# Substitutions in a minibinder against the sulfate transport protein CysZ

The target is CysZ from Pasteurellaceae, possibly a single domain of it: MKRTTLTHPNPVLRGNNEMVLNYLSQVQKCIRKLEEMGLYVINVHFEHIKPKVRVQPNHNTKELEKTARAMRYILGNDGQRFDEWQMMVEGIKVVWRSYVQ

The starting minibinder has 85 residues: SKEEKEEILKNFLEVLYSNVEEIAEYVKNMSEEERKKELKKKFNQAFRYLYEFLVEFLGFSEEEARKKAKKYIKELKEYIKKLLQ

The predicted pose of the binder on its target:
Amino acid sequence: MKRTTLTHPNPVLRGNNEMVLNYLSQVQKCIRKLEEMGLYVINVHFEHIKPKVRVQPNHNTKELEKTARAMRYILGNDGQRFDEWQMMVEGIKVVWRSYVQ
Amino acid sequence: SKEEKEEILKNFLEVLYSNVEEIAEYVKNMSEEERKKELKKKFNQAFRYLYEFLVEFLGFSEEEARKKAKKYIKELKEYIKKLLQ
């Protein structure tokens, strides 16, 4: 007979952590969809409650840009000038950078 | 097709709502004067991107695109006010 019985049910998470856990489930669905689209995740980023998923630029990201399935939103500079492209997949923001010049 | 254009617009708006949430976090600790100035700048930029998108990619007339962009920007402004409360 096992000597120890866990008597505590898992607590119901509330507030920010429950929302983060729900978003992780959405990120999982997002990543599965990205695989189908030929897009490859290089970073999952939480700055607030909502995650942002960064993918590696490839020929599929170029097609999304050309067909207006993604939107160019940010012009920035991280040592080189870049555009940041954005789209929503499974309710999750998916981003990539394209470097100008 | 019409269905494709509606889906593309829905996705574009979802991106804008997500970006407004980021803007809210970015400005929440600014002084009232700095926040007002930054929000004006951010929403002017959002209007240009949305207007250009409606005309250039979705084929709306300039008049219709202006009306739609104003409507959506108003909705986004109401949303960020709730986030900053």

The site lies mostly on target strands, where M71, Y73, M87 and M88 offer nonpolar surface alongside polar Q86 and the lysines K50 and K93. The binder's first helix covers these strands, while its second reaches target A68 in a loop. All structures and binding outcomes here come from a prediction model, not from measurement.

Each design is compared with the baseline, the best design up to that point.

## V15W, L16K and Y49W

Together, V15W, L16K and Y49W are strongly disfavored by the calculation, which cannot place the binder reliably. In the baseline, binder V15 nestles among target M71, Q86, M87 and M88, binder L16 meets target M71, and binder Y49 is peripheral. Crowding at 15 or a buried charge at 16 could be responsible, but the effects cannot be separated.

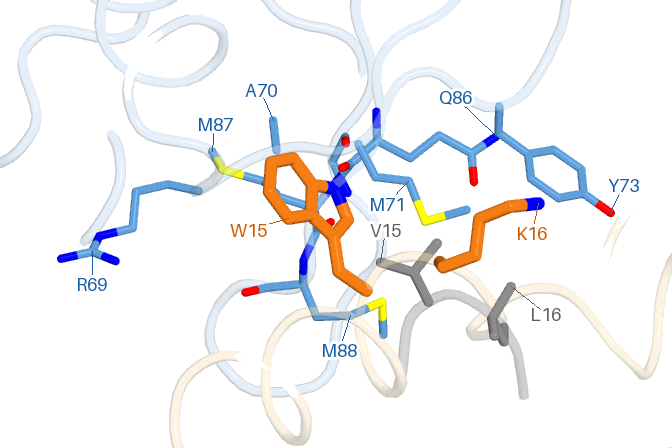
V15W and L16K on the baseline pose, with old side chains gray, new ones orange, and target residues, including M71 and M88, blue. Here and below, any dashes link polar atoms that lie close in one sampled model; some don't hold up in repeat predictions, and the text doesn't count them.

## E21Q

E21Q leaves predicted binding about the same. The salt bridge to target K50 becomes a hydrogen bond, so a neutral polar partner seems sufficient for this lysine. The baseline keeps glutamate.

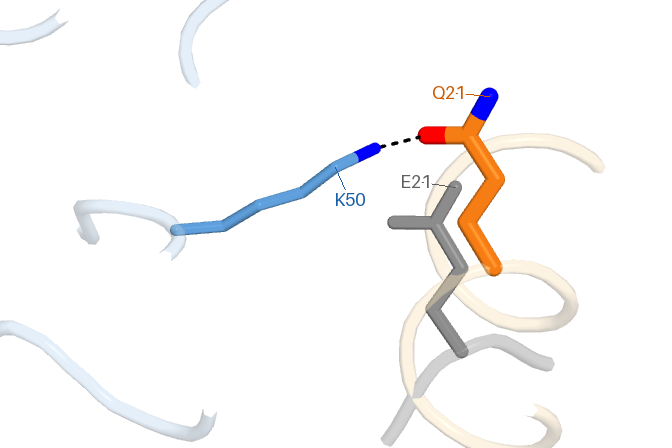
E21Q beside target K50.

## E22R

With E22R, the design is far less likely to bind, by the model. Binder E22 forms a salt bridge with target K93, and arginine would bring like charges together. Repulsion is plausible, though there is no dependable complex to inspect.

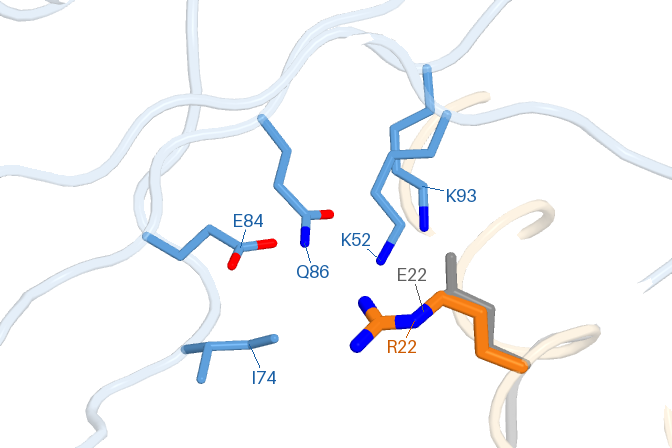
E22R on the baseline pose, near target K52, Q86 and K93.

## E22Q

E22Q is also predicted to bind far more weakly, again with no settled placement. Glutamine keeps roughly the shape of glutamate and adds no positive charge. This suggests that position 22, facing target K93, needs the negative charge itself.

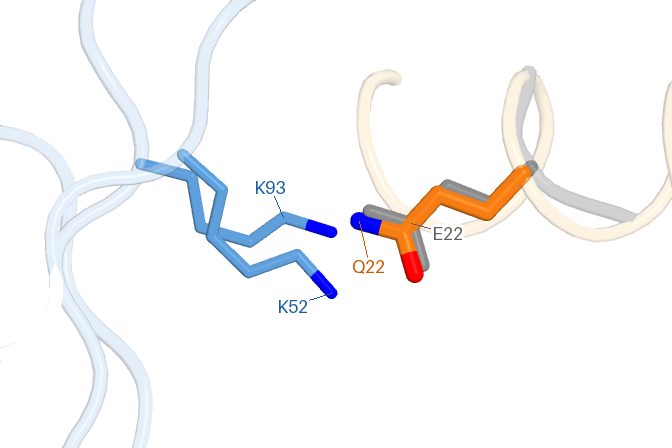
E22Q on the baseline pose, near target K52 and K93.

## E14A

The calculation is indifferent to E14A, which is not kept. Alanine rests against target M88 as glutamate does, so this contact probably depends on the atoms nearest the backbone.

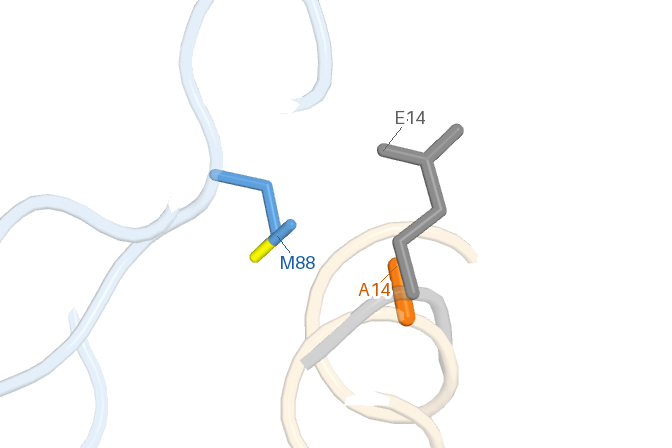
E14A beside target M88.

## E25N

E25N is about as likely to bind as the baseline, by the model. Asparagine firms up a glancing contact with target H48, while binder F57 loses touch with target A68. The changes may cancel or may both be minor, and the baseline stands.

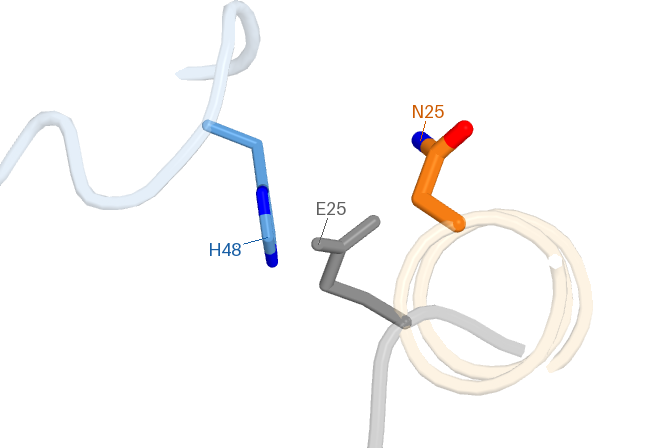
E25N beside target H48.

## Y49I

Predicted binding holds steady with Y49I. Tyrosine only grazes target R72, Y73 and L75, whereas isoleucine settles against target M71 and Y73. The added nonpolar contact brings no evident benefit, so the starting design remains the baseline.

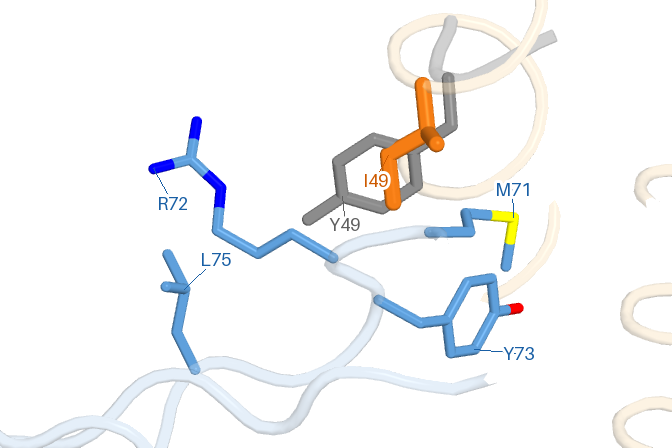
Y49I near target M71, R72, Y73 and L75.

## F12R

F12R is predicted to bind far more tightly and becomes the baseline. Like phenylalanine, arginine lies against target M71, but it also hydrogen bonds to the backbone of target A68 and A70. Its hydrocarbon stem and polar tip appear well matched to a methionine beside a loop with available carbonyls.

Elsewhere, binder N11 gains contact with target M88 and a hydrogen bond to its backbone, while binder S18 loses contact with that methionine.

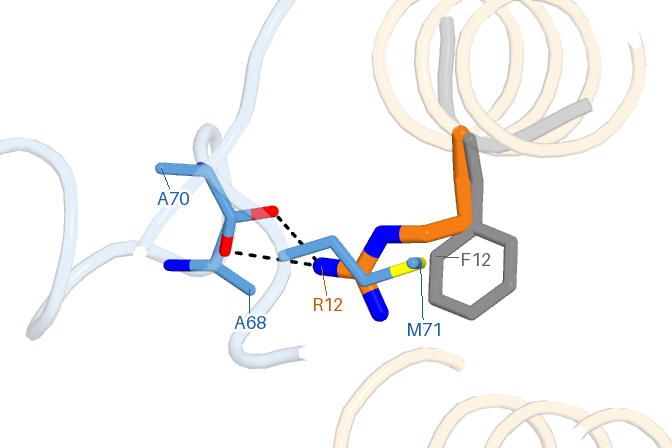
F12R with target A68, A70 and M71.

## F57H

The calculation favors F57H, and it is carried forward with F12R. Both rings lean on target A68, and binder N19 loses its contact with target Y73. A more polar ring may suit this spot, but the contacts do not explain the gain.

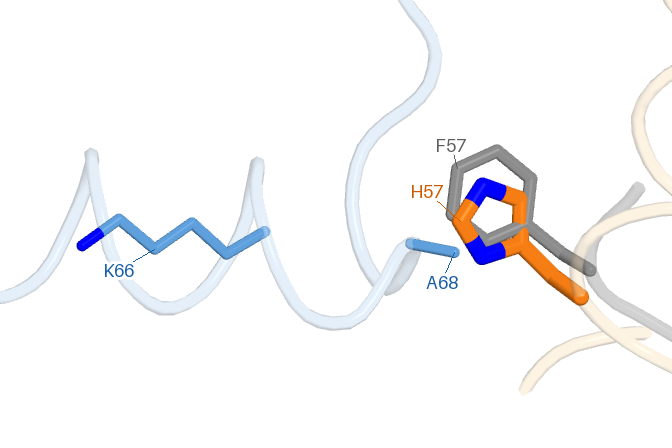
F57H near target K66 and A68.

## V15T

V15T makes no appreciable difference to predicted binding and is not adopted. Threonine keeps target M71 and Q86 but gives up M87 and M88. Meanwhile, binder S18 and N19 regain target M88 and Y73, respectively. Sharing valine's size and branching probably makes threonine tolerable.

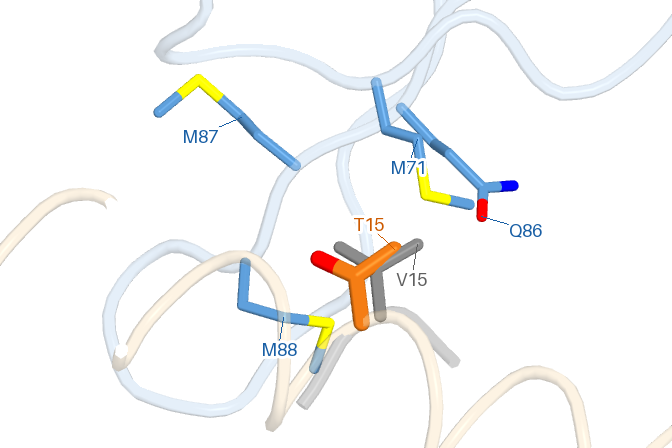
V15T among target M71, Q86, M87 and M88.

## I8R, R12K and V15R

Combining I8R, R12K and V15R makes binding much less likely, by the model, and no reliable arrangement emerges. Each is a possible cause. Binder I8 touches target R69, which could repel an arginine. Lysine at 12 may not reproduce the hydrogen bonds to the target loop, and arginine at 15 puts a long, charged group among target methionines.

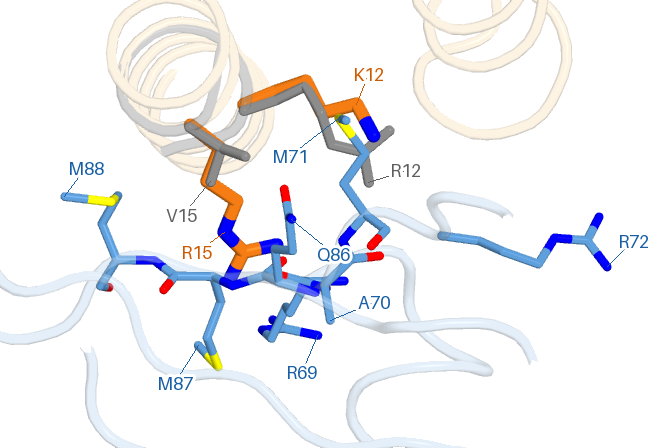
V15R and R12K on the baseline pose, near target A70, M71 and M88.

## E14A alongside R12 and H57

On the updated baseline, E14A is again neither favored nor disfavored by the calculation. Contact with target M88 survives, further suggesting that this carboxylate is dispensable. The baseline is unchanged.

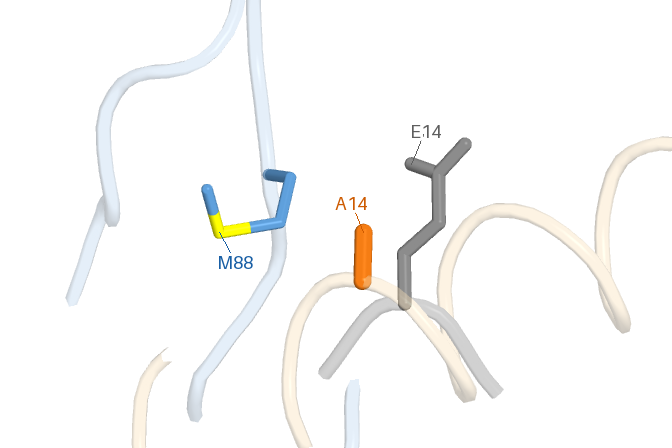
E14A next to target M88.

## E6R, I23L and Y49R

The design with E6R, I23L and Y49R is predicted to bind more tightly, and all three join the baseline. Binder Y49 only brushes target R72 and I74, whereas arginine hydrogen bonds to the backbone of target R72. Binder positions 6 and 23 have no persistent target contact before or after.

The new hydrogen bond is a tempting explanation, but the other substitutions could act through overall charge or helix packing, so none can be credited alone.

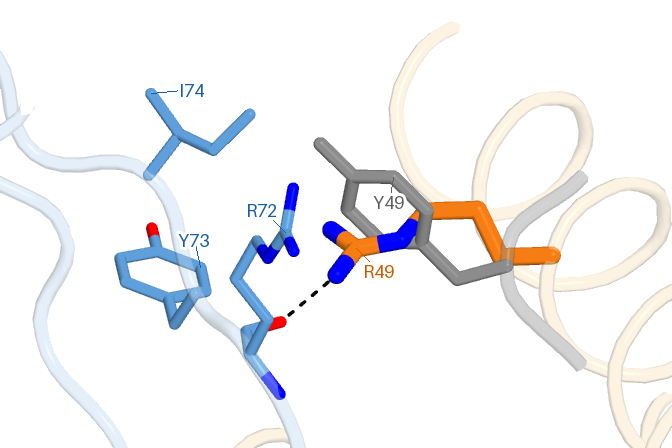
Y49R with target R72, Y73 and I74.

## N11Y, R12L and E14L

As a group, N11Y, R12L and E14L are heavily disfavored by the calculation, leaving the binder's position uncertain. In the baseline, binder N11 bonds to the target backbone at M88, binder R12 does so at A68 and A70, and binder E14 touches target M88. Leucine's side chain cannot hydrogen bond and tyrosine has a different reach from asparagine, so losing those bonds is a plausible cause.

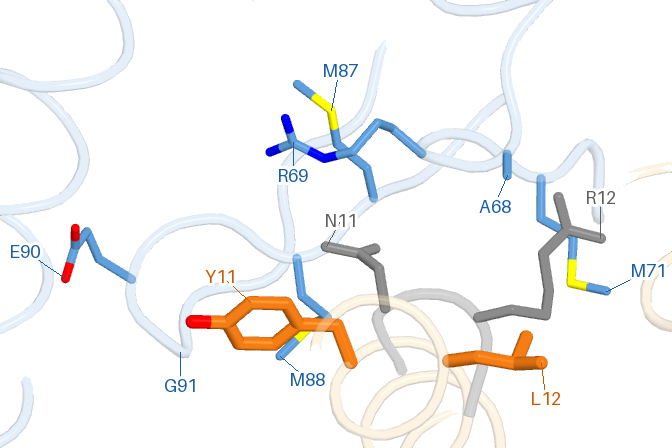
N11Y and R12L near target A68, M71 and M88.

## F53L

With F53L, predicted binding is essentially unchanged. Phenylalanine sits against target A68, which leucine hardly reaches, and binder R49 ends up near the like charge of target R72. Neither change appears costly, and phenylalanine stays.

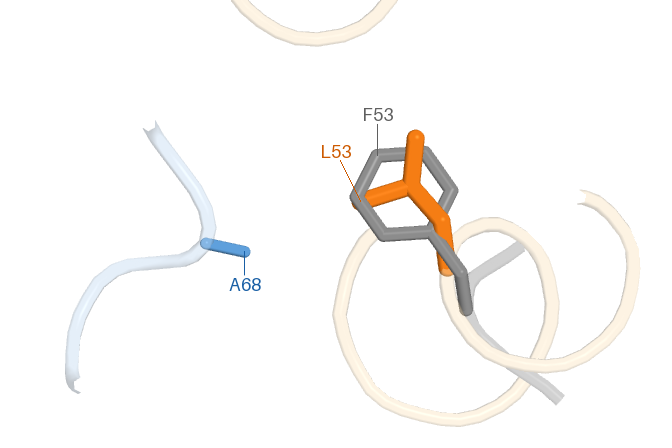
F53L beside target A68.

## V15L

V15L is predicted to bind more weakly. Leucine retains valine's neighbors and also reaches target K93. However, binder N11 loses its contact and backbone hydrogen bond with target M88, and binder S18 trades a hydrogen bond to target K93 for contact with that methionine. The larger side chain may nudge the helix out of position.

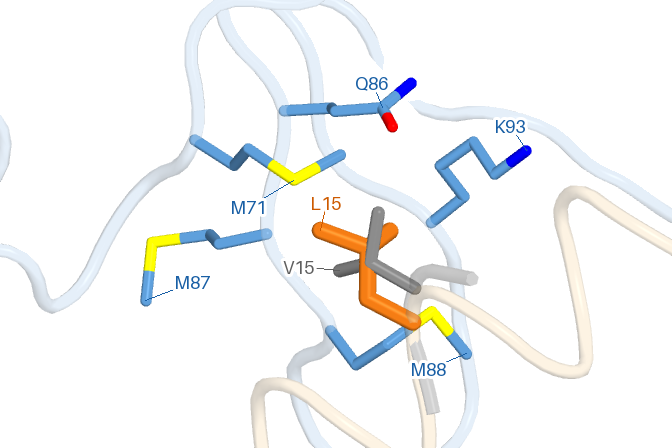
V15L among target M71, Q86, M87, M88 and K93.

## Y26E

By the model, Y26E is no more or less likely to bind, and it is not kept. Neither side chain engages the target consistently, which fits the neutral result.

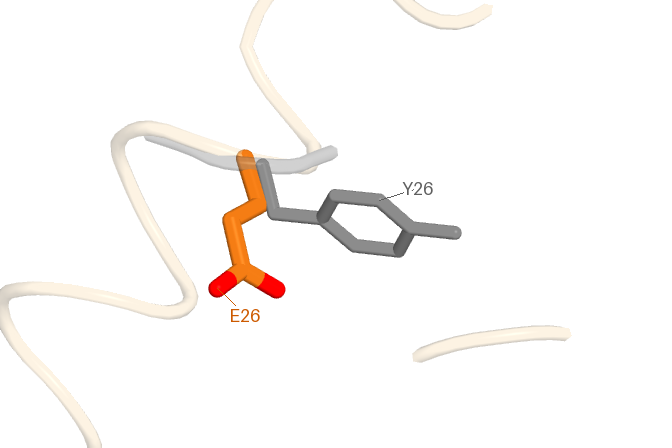
Y26E, with no target residue close enough to draw.

## R12V

Much weaker binding is predicted for R12V. Valine still touches target M71 but cannot make arginine's hydrogen bonds to the loop. Binder N11 also loses target M88, and binder V15 loses target M71. New contacts from binder I8 to target A68 and binder S18 to target M88 apparently do not compensate. As with phenylalanine, nonpolar contact alone seems a poor substitute for arginine.

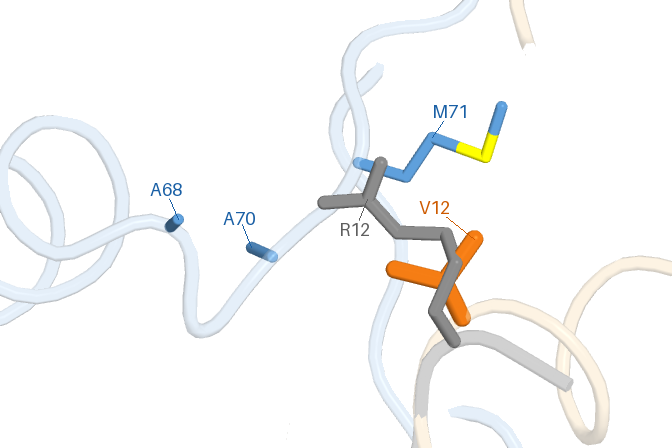
R12V with target A68, A70 and M71.

## The final design and what this target wants

The best design overall carries E6R, F12R, I23L, Y49R and F57H: SKEEKREILKNRLEVLYSNVEELAEYVKNMSEEERKKELKKKFNQAFRRLYEFLVEHLGFSEEEARKKAKKYIKELKEYIKKLLQ

It has a confidently modelled interface and is predicted to bind far more tightly than the start.

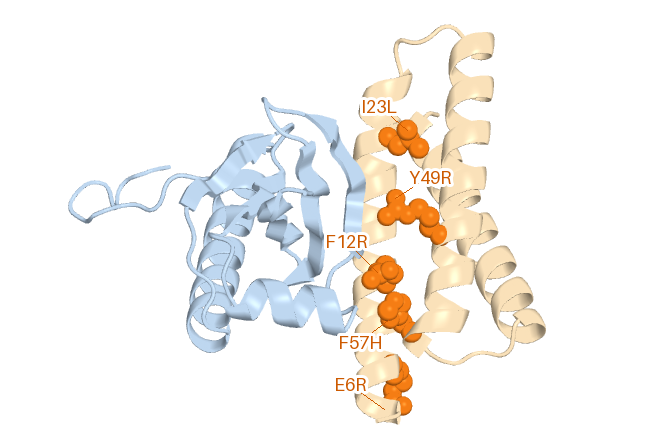
The final complex, with the target pale blue, the binder pale orange and side chains that differ from the start as orange spheres.

The predictions favor a compact center flanked by specific polar contacts, carried mainly by binder positions 12, 15 and 22. Position 12 does best with arginine, which covers target M71 while bonding to the loop backbone. Position 15 suits a small branched residue, valine or threonine, among the target methionines. Position 22 calls for a negative charge, which in the final design pairs with target K52 and K93.

Binder N11, S18 and N19 add hydrogen bonds, though none is tested alone. Histidine is favored over phenylalanine at 57, and arginine at 49 is supported only as part of a group. Binder positions 14, 21, 25, 26 and 53 tolerate the single substitutions tried.

The calculations argue against neutralizing or reversing the charge at 22, enlarging the side chain at 15, or using a purely nonpolar residue at 12.